A small protein that binds a face built mostly of strands must settle against a patchwork of oily, aromatic and charged side chains, and make up for the water it displaces from polar groups. Here that face belongs to an RHS repeat domain-containing protein from Enterobacteriaceae, and the binder is a 64-residue minibinder.

Target sequence: YAEAGRLKAQTDAAGRRTEYRLHMASGAVTAVTGPDGRTVRYGYNSQRQVTSVTYPDGLRSSREYDERGRLTAETSRSGETTRYSYDDPASEL

Starting binder: SEIVRFFAQLAGFFRVEKIEPPDKNGNYTLILVPIEFPDFKVRSIVTKEELEELKKNYPQLFQN

All structures and outcomes are computed predictions, and none has been checked by experiment. Each trial is compared with the baseline, the best design so far.

## Trial 1: G12N and E36W

What happens when the binder's loops take G12N and E36W together?

Prediction: The pair is expected to hurt greatly. In the baseline, binder Gly12 grazes target Arg63, while Glu36 lies against target Tyr55, Ser76 and Arg77, hydrogen bonding with the last. The variant cannot be placed reliably, and neither mutation can be blamed alone.

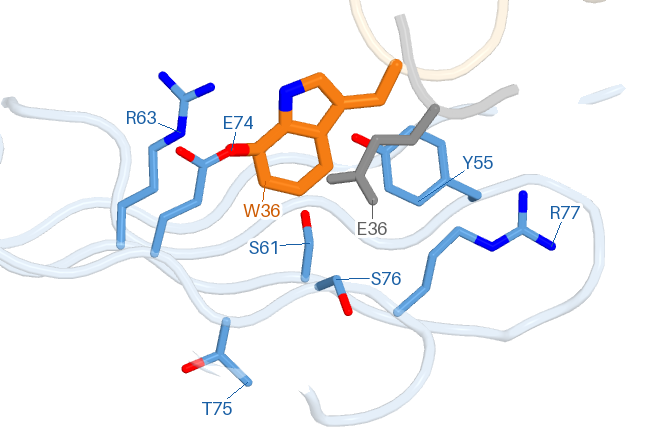
E36W near target Tyr55, Ser76 and Arg77, with the old side chain gray, the new one orange and target residues blue. The close-ups each come from a single predicted structure, whose polar contacts are dashed; the text counts only contacts that most of the models share.

## Trial 2: F6E

How does a charge in the binder's first helix, F6E, fare?

Prediction: This is a poorer predicted binder. Binder Phe6 rests on target Val29. The variant's placement is uncertain, but a carboxylate probably suits that nonpolar neighbor badly.

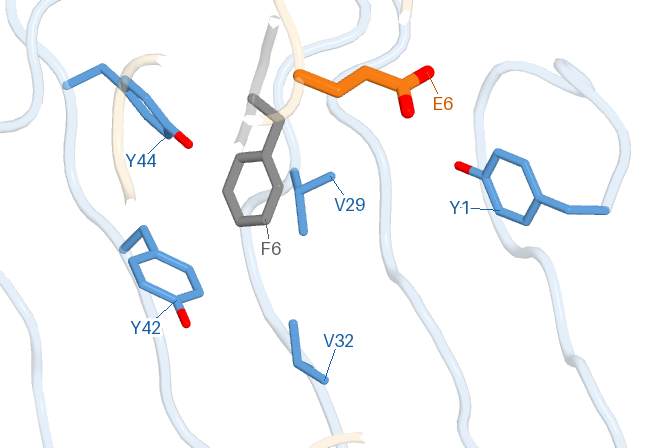
F6E laid onto the baseline pose, near target Val29, Val32 and Tyr42.

## Trial 3: F37D

What if F37D replaces a loop ring with a small acid?

Prediction: Binding is expected to be weaker. Binder Phe37 covers target Tyr55, Pro56, Asp57 and Arg77. Lost packing is a plausible cause, though the variant has no dependable pose.

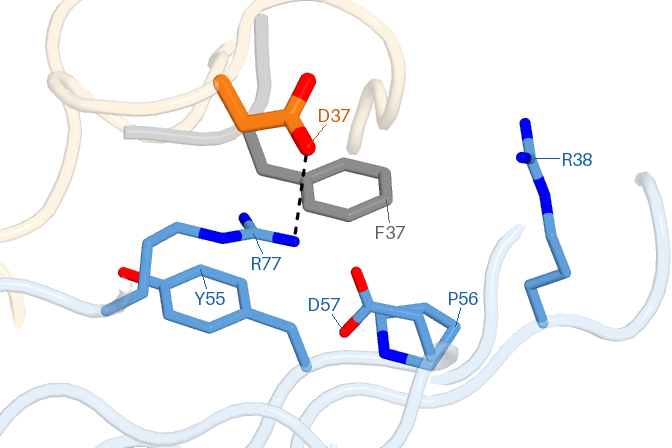
F37D beside target Tyr55, Pro56, Asp57 and Arg77.

## Trial 4: I45Y

What does I45Y do in the binder's third strand?

Prediction: Little change is expected. Binder Tyr45 loses isoleucine's packing against target Gln10 but keeps the backbone hydrogen bond to it. Elsewhere, binder Gln9 gains contact with target Ala28 and Val29.

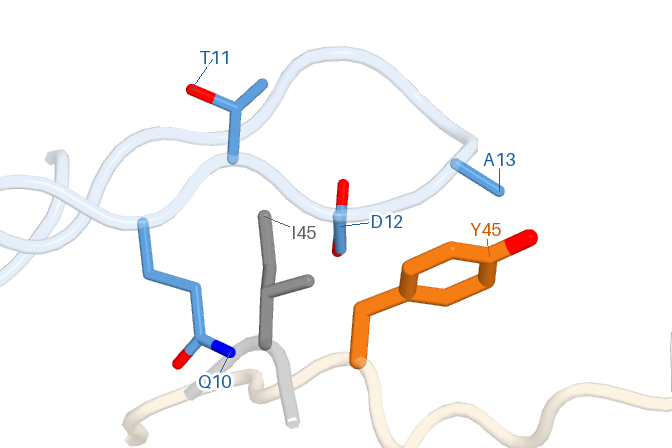
I45Y beside target Gln10, Thr11 and Asp12.

## Trial 5: F6Y

Does adding a hydroxyl through F6Y matter?

Prediction: Predicted binding stays about level, so the start remains the baseline. Binder Tyr6 reaches target Lys8, Tyr20 and Leu22 as well as Val29, yet the wider contact brings no clear benefit.

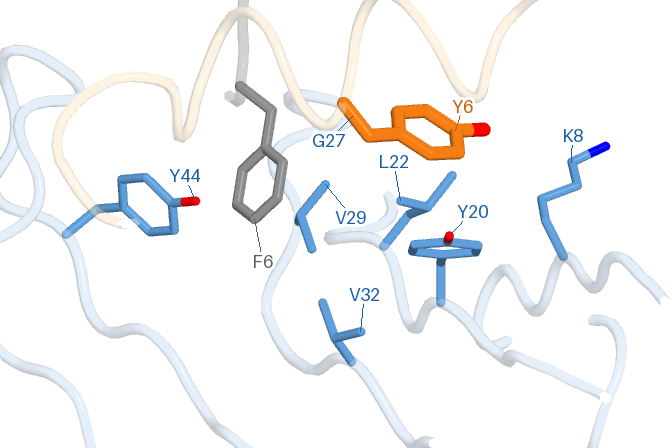
F6Y among target Lys8, Tyr20, Leu22 and Val29.

## Trial 6: F6I

What about a branched aliphatic side chain there, F6I?

Prediction: This is expected to be a much stronger binder, and it becomes the baseline. Where phenylalanine meets only target Val29, binder Ile6 also meets Lys8, Tyr20 and Leu22. Binder Gln9 gains hydrogen bonds to the target backbone at Gly27 and Val29. Since tyrosine reaches the same neighbors without benefit, isoleucine's compact shape may be what seats the helix better.

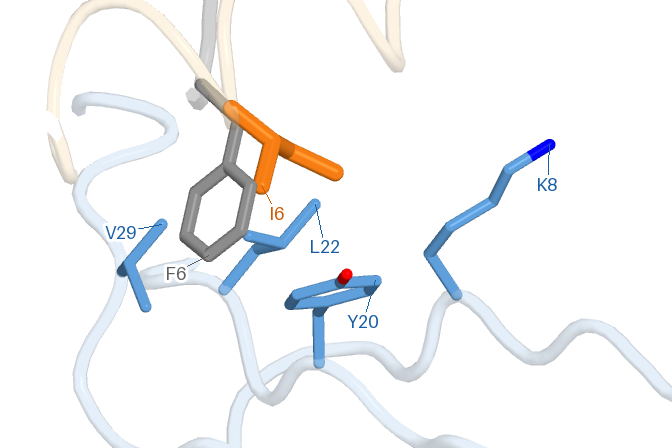
F6I, with the old binder laid onto the new pose, among target Lys8, Tyr20, Leu22 and Val29.

## Trial 7: E36D

What follows when E36D shortens a loop acid?

Prediction: The mutation is expected to hurt. Binder Asp36 still touches target Tyr55 and bonds to Arg77 through its own backbone. It loses glutamate's packing on target Ser76 and Arg77 and the hydrogen bond to Arg77's backbone, suggesting that reach matters.

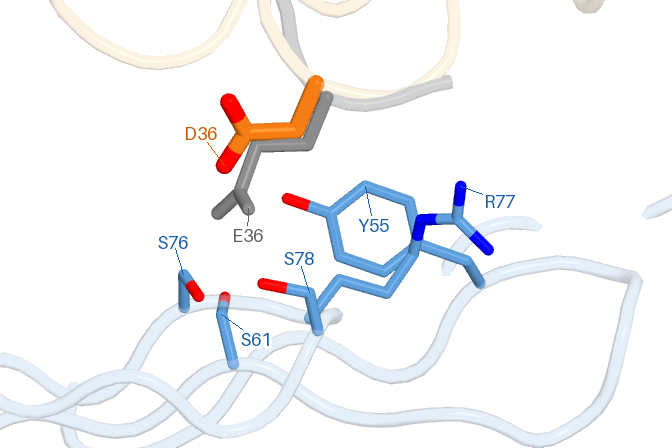
E36D beside target Tyr55, Ser76 and Arg77.

## Trial 8: F13L

How does leucine compare with a loop phenylalanine in F13L?

Prediction: Leucine gives a poorer predicted binder. Binder Phe13 spans target Tyr42, Val50, Val53 and Arg63, whereas Leu13 keeps only Tyr42 and Val50. The broader ring probably bridges this patch better.

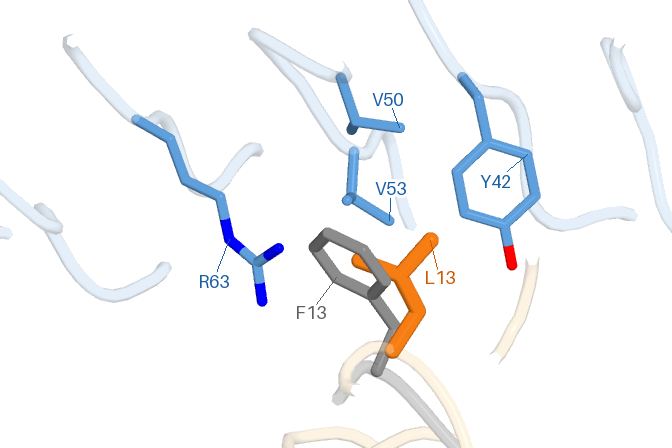
F13L among target Tyr42, Val50, Val53 and Arg63.

## Trial 9: F37D

How does F37D fare with Ile6 in the binder?

Prediction: A much weaker binder is expected. Binder Asp37 touches target Tyr55 and forms a salt bridge with Arg77, but gives up the ring's contact with Pro56 and Asp57. The charge pair apparently cannot repay the lost packing.

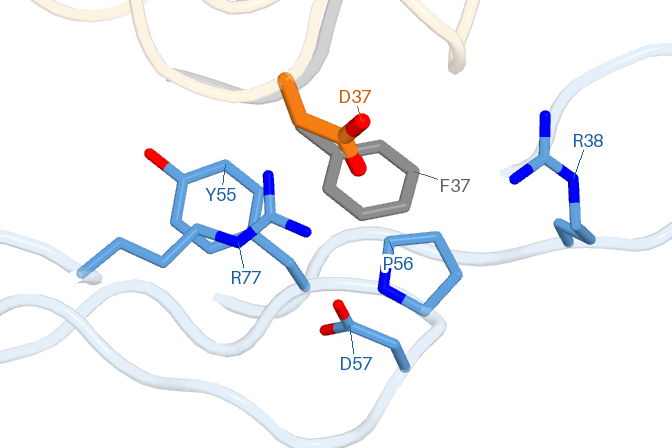
F37D near target Tyr55, Pro56, Asp57 and Arg77.

## Trial 10: F13G

What if F13G removes a loop side chain altogether?

Prediction: The removal is expected to hurt. Of the ring's target partners, binder Gly13 only brushes Arg63, and neighboring binder Phe14 loses target Val32 and Val40. A new backbone hydrogen bond from binder Gly12 to target Arg63 seems insufficient compensation.

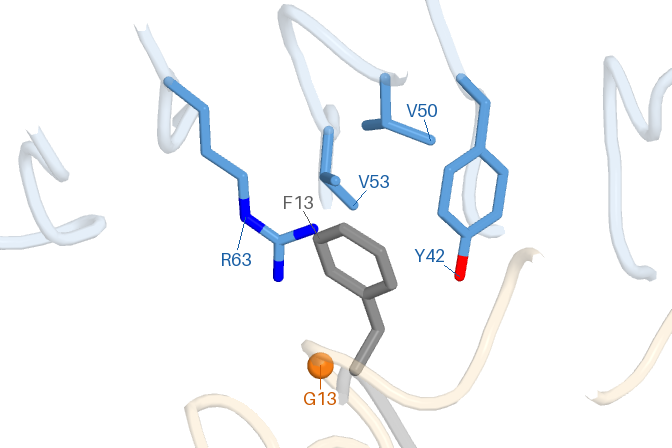
F13G near target Tyr42, Val50, Val53 and Arg63.

## Trial 11: F14Y

What does a hydroxyl do in the binder's first strand, through F14Y?

Prediction: It is expected to help, and joins the baseline. Binder Tyr14 gives up phenylalanine's packing on target Val32 and Val40, but stays against Tyr42 and hydrogen bonds to it. That bond may explain the gain, though binder Glu2 also acquires a salt bridge with target Lys8.

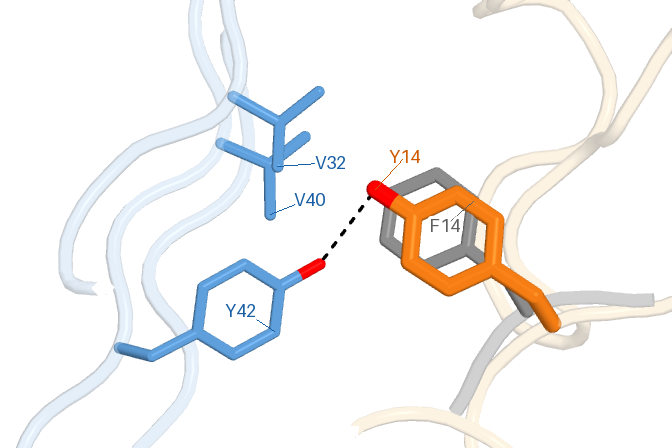
F14Y beside target Val32, Val40 and Tyr42.

## Trial 12: I3H

How does the first helix respond to a polar ring, I3H?

Prediction: The result is a far poorer predicted binder. Binder His3 keeps target Lys8 and Gln10, even hydrogen bonding to Gln10, but loses isoleucine's contact with Tyr20. Nonpolar packing there may be worth more than the added bond.

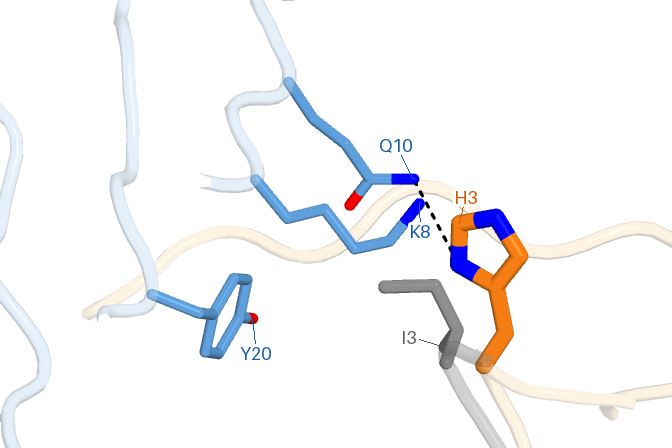
I3H among target Lys8, Gln10 and Tyr20.

## Trial 13: F7L and R43P

What comes of pairing F7L in the first helix with R43P in the third strand?

Prediction: Together they make a better predicted binder, and both carry forward. Binder Leu7 only skims target Tyr20, which Phe7 rests against. Binder Pro43 keeps arginine's packing on target Arg16 and Pro35 and its backbone hydrogen bond to Thr18. It loses a salt bridge with target Asp12, but also removes a positive charge beside Arg16. Relieved repulsion could contribute, though neither mutation is tested alone.

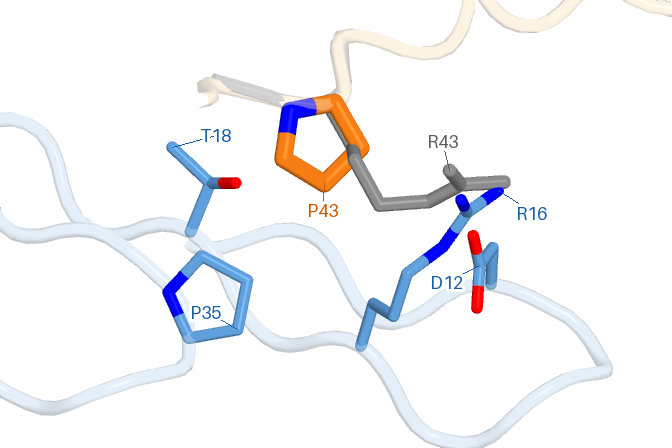
R43P near target Asp12, Arg16, Thr18 and Pro35.

## Trial 14: F37G

What happens when F37G leaves only backbone at this loop position?

Prediction: The variant is expected to be a weaker binder. Binder Gly37 scarcely reaches target Tyr55 and Arg77 and loses Pro56 and Asp57. With glycine and aspartate both falling short, the ring itself appears important.

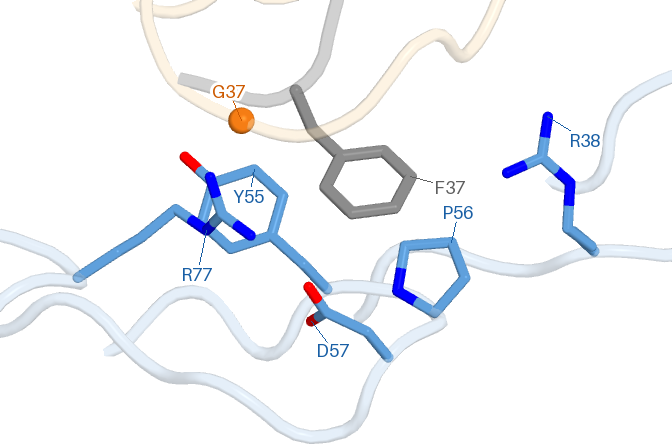
F37G beside target Tyr55, Pro56, Asp57 and Arg77.

## Trial 15: G12Y

Does adding bulk to a loop with G12Y matter?

Prediction: The mutation is expected to be roughly neutral. Like glycine, binder Tyr12 makes only glancing contact with target Arg63, so its ring seems to find little to engage.

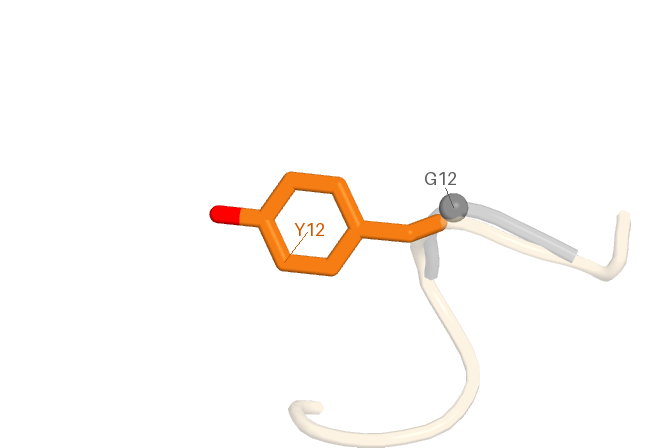
G12Y, with no target residue close enough to be drawn.

## Trial 16: I45K

What does a positive charge do in the third strand, through I45K?

Prediction: Modelled binding is about the same. Binder Lys45 trades packing on target Gln10 and Asp12 for a hydrogen bond to the backbone of Thr11. Its own backbone still bonds to target Gln10.

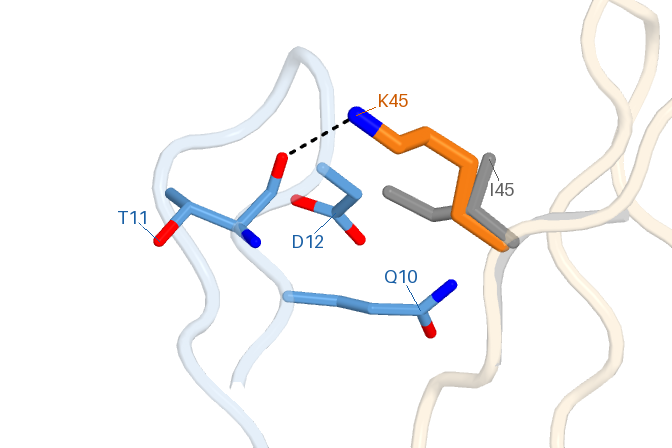
I45K beside target Gln10, Thr11 and Asp12.

## Trial 17: I6M

How does an unbranched side chain compare in I6M?

Prediction: Methionine is expected to hurt. Binder Met6 touches the same target residues as isoleucine, so its own contacts do not explain the result. Binder Ile3 loses target Gln10, and binder Gln9 loses its bond to target Gly27, hinting at a shifted helix.

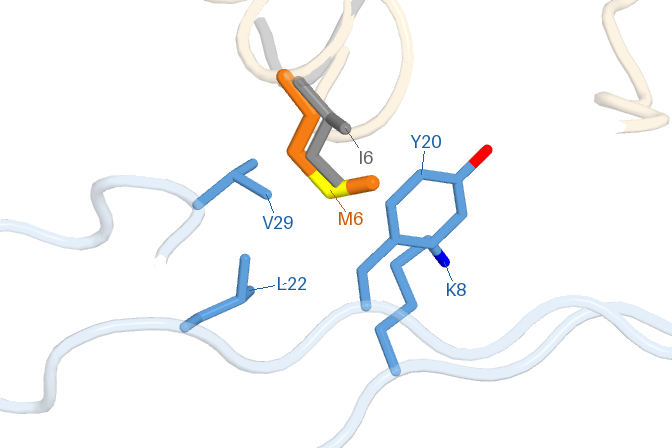
I6M among target Lys8, Tyr20, Leu22 and Val29.

## Trial 18: I45V

What if I45V trims a strand side chain by one carbon?

Prediction: No appreciable difference is expected. Binder Val45 preserves the packing on target Gln10 and Asp12, along with the backbone hydrogen bond shared by every residue tried here.

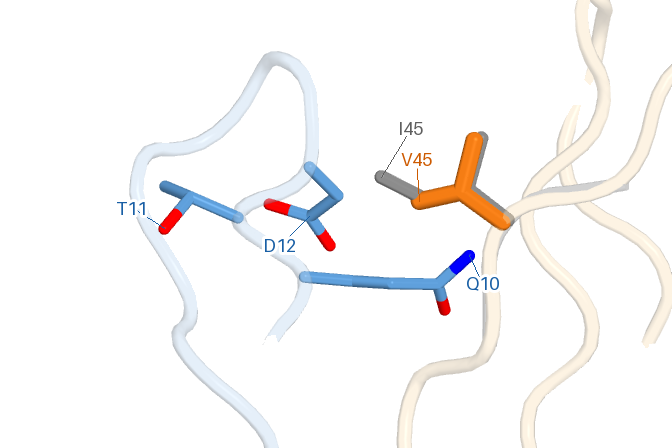
I45V near target Gln10, Thr11 and Asp12.

## The resulting design

The best design overall carries F6I, F7L, F14Y and R43P, and is a far better predicted binder than the start.

Final sequence: SEIVRILAQLAGFYRVEKIEPPDKNGNYTLILVPIEFPDFKVPSIVTKEELEELKKNYPQLFQN

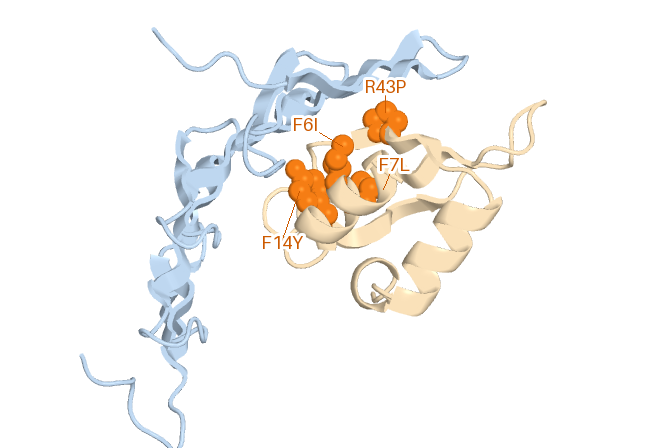
The final complex, with the target pale blue, the binder pale orange and side chains that differ from the start as orange spheres.

What does this target want from a binder?

In the binder's first helix, the predictions favor branched nonpolar side chains: Ile3 against target Tyr20, and Ile6 against target Tyr20, Leu22 and Val29. In the loops, they favor aromatic rings at binder positions 13 and 37, and glutamate's reach at 36 toward target Arg77. Binder position 14 does better with tyrosine, which can hydrogen bond to target Tyr42. Binder Leu7 and Pro43 are supported only as a pair, while position 45 tolerates varied side chains, probably because it bonds through its backbone.

The predictions disfavor histidine at binder position 3, an acid, ring or methionine in place of Ile6, and smaller side chains at 13, 36 and 37. At positions 3 and 37, they favor keeping nonpolar packing over trading it for a hydrogen bond or salt bridge.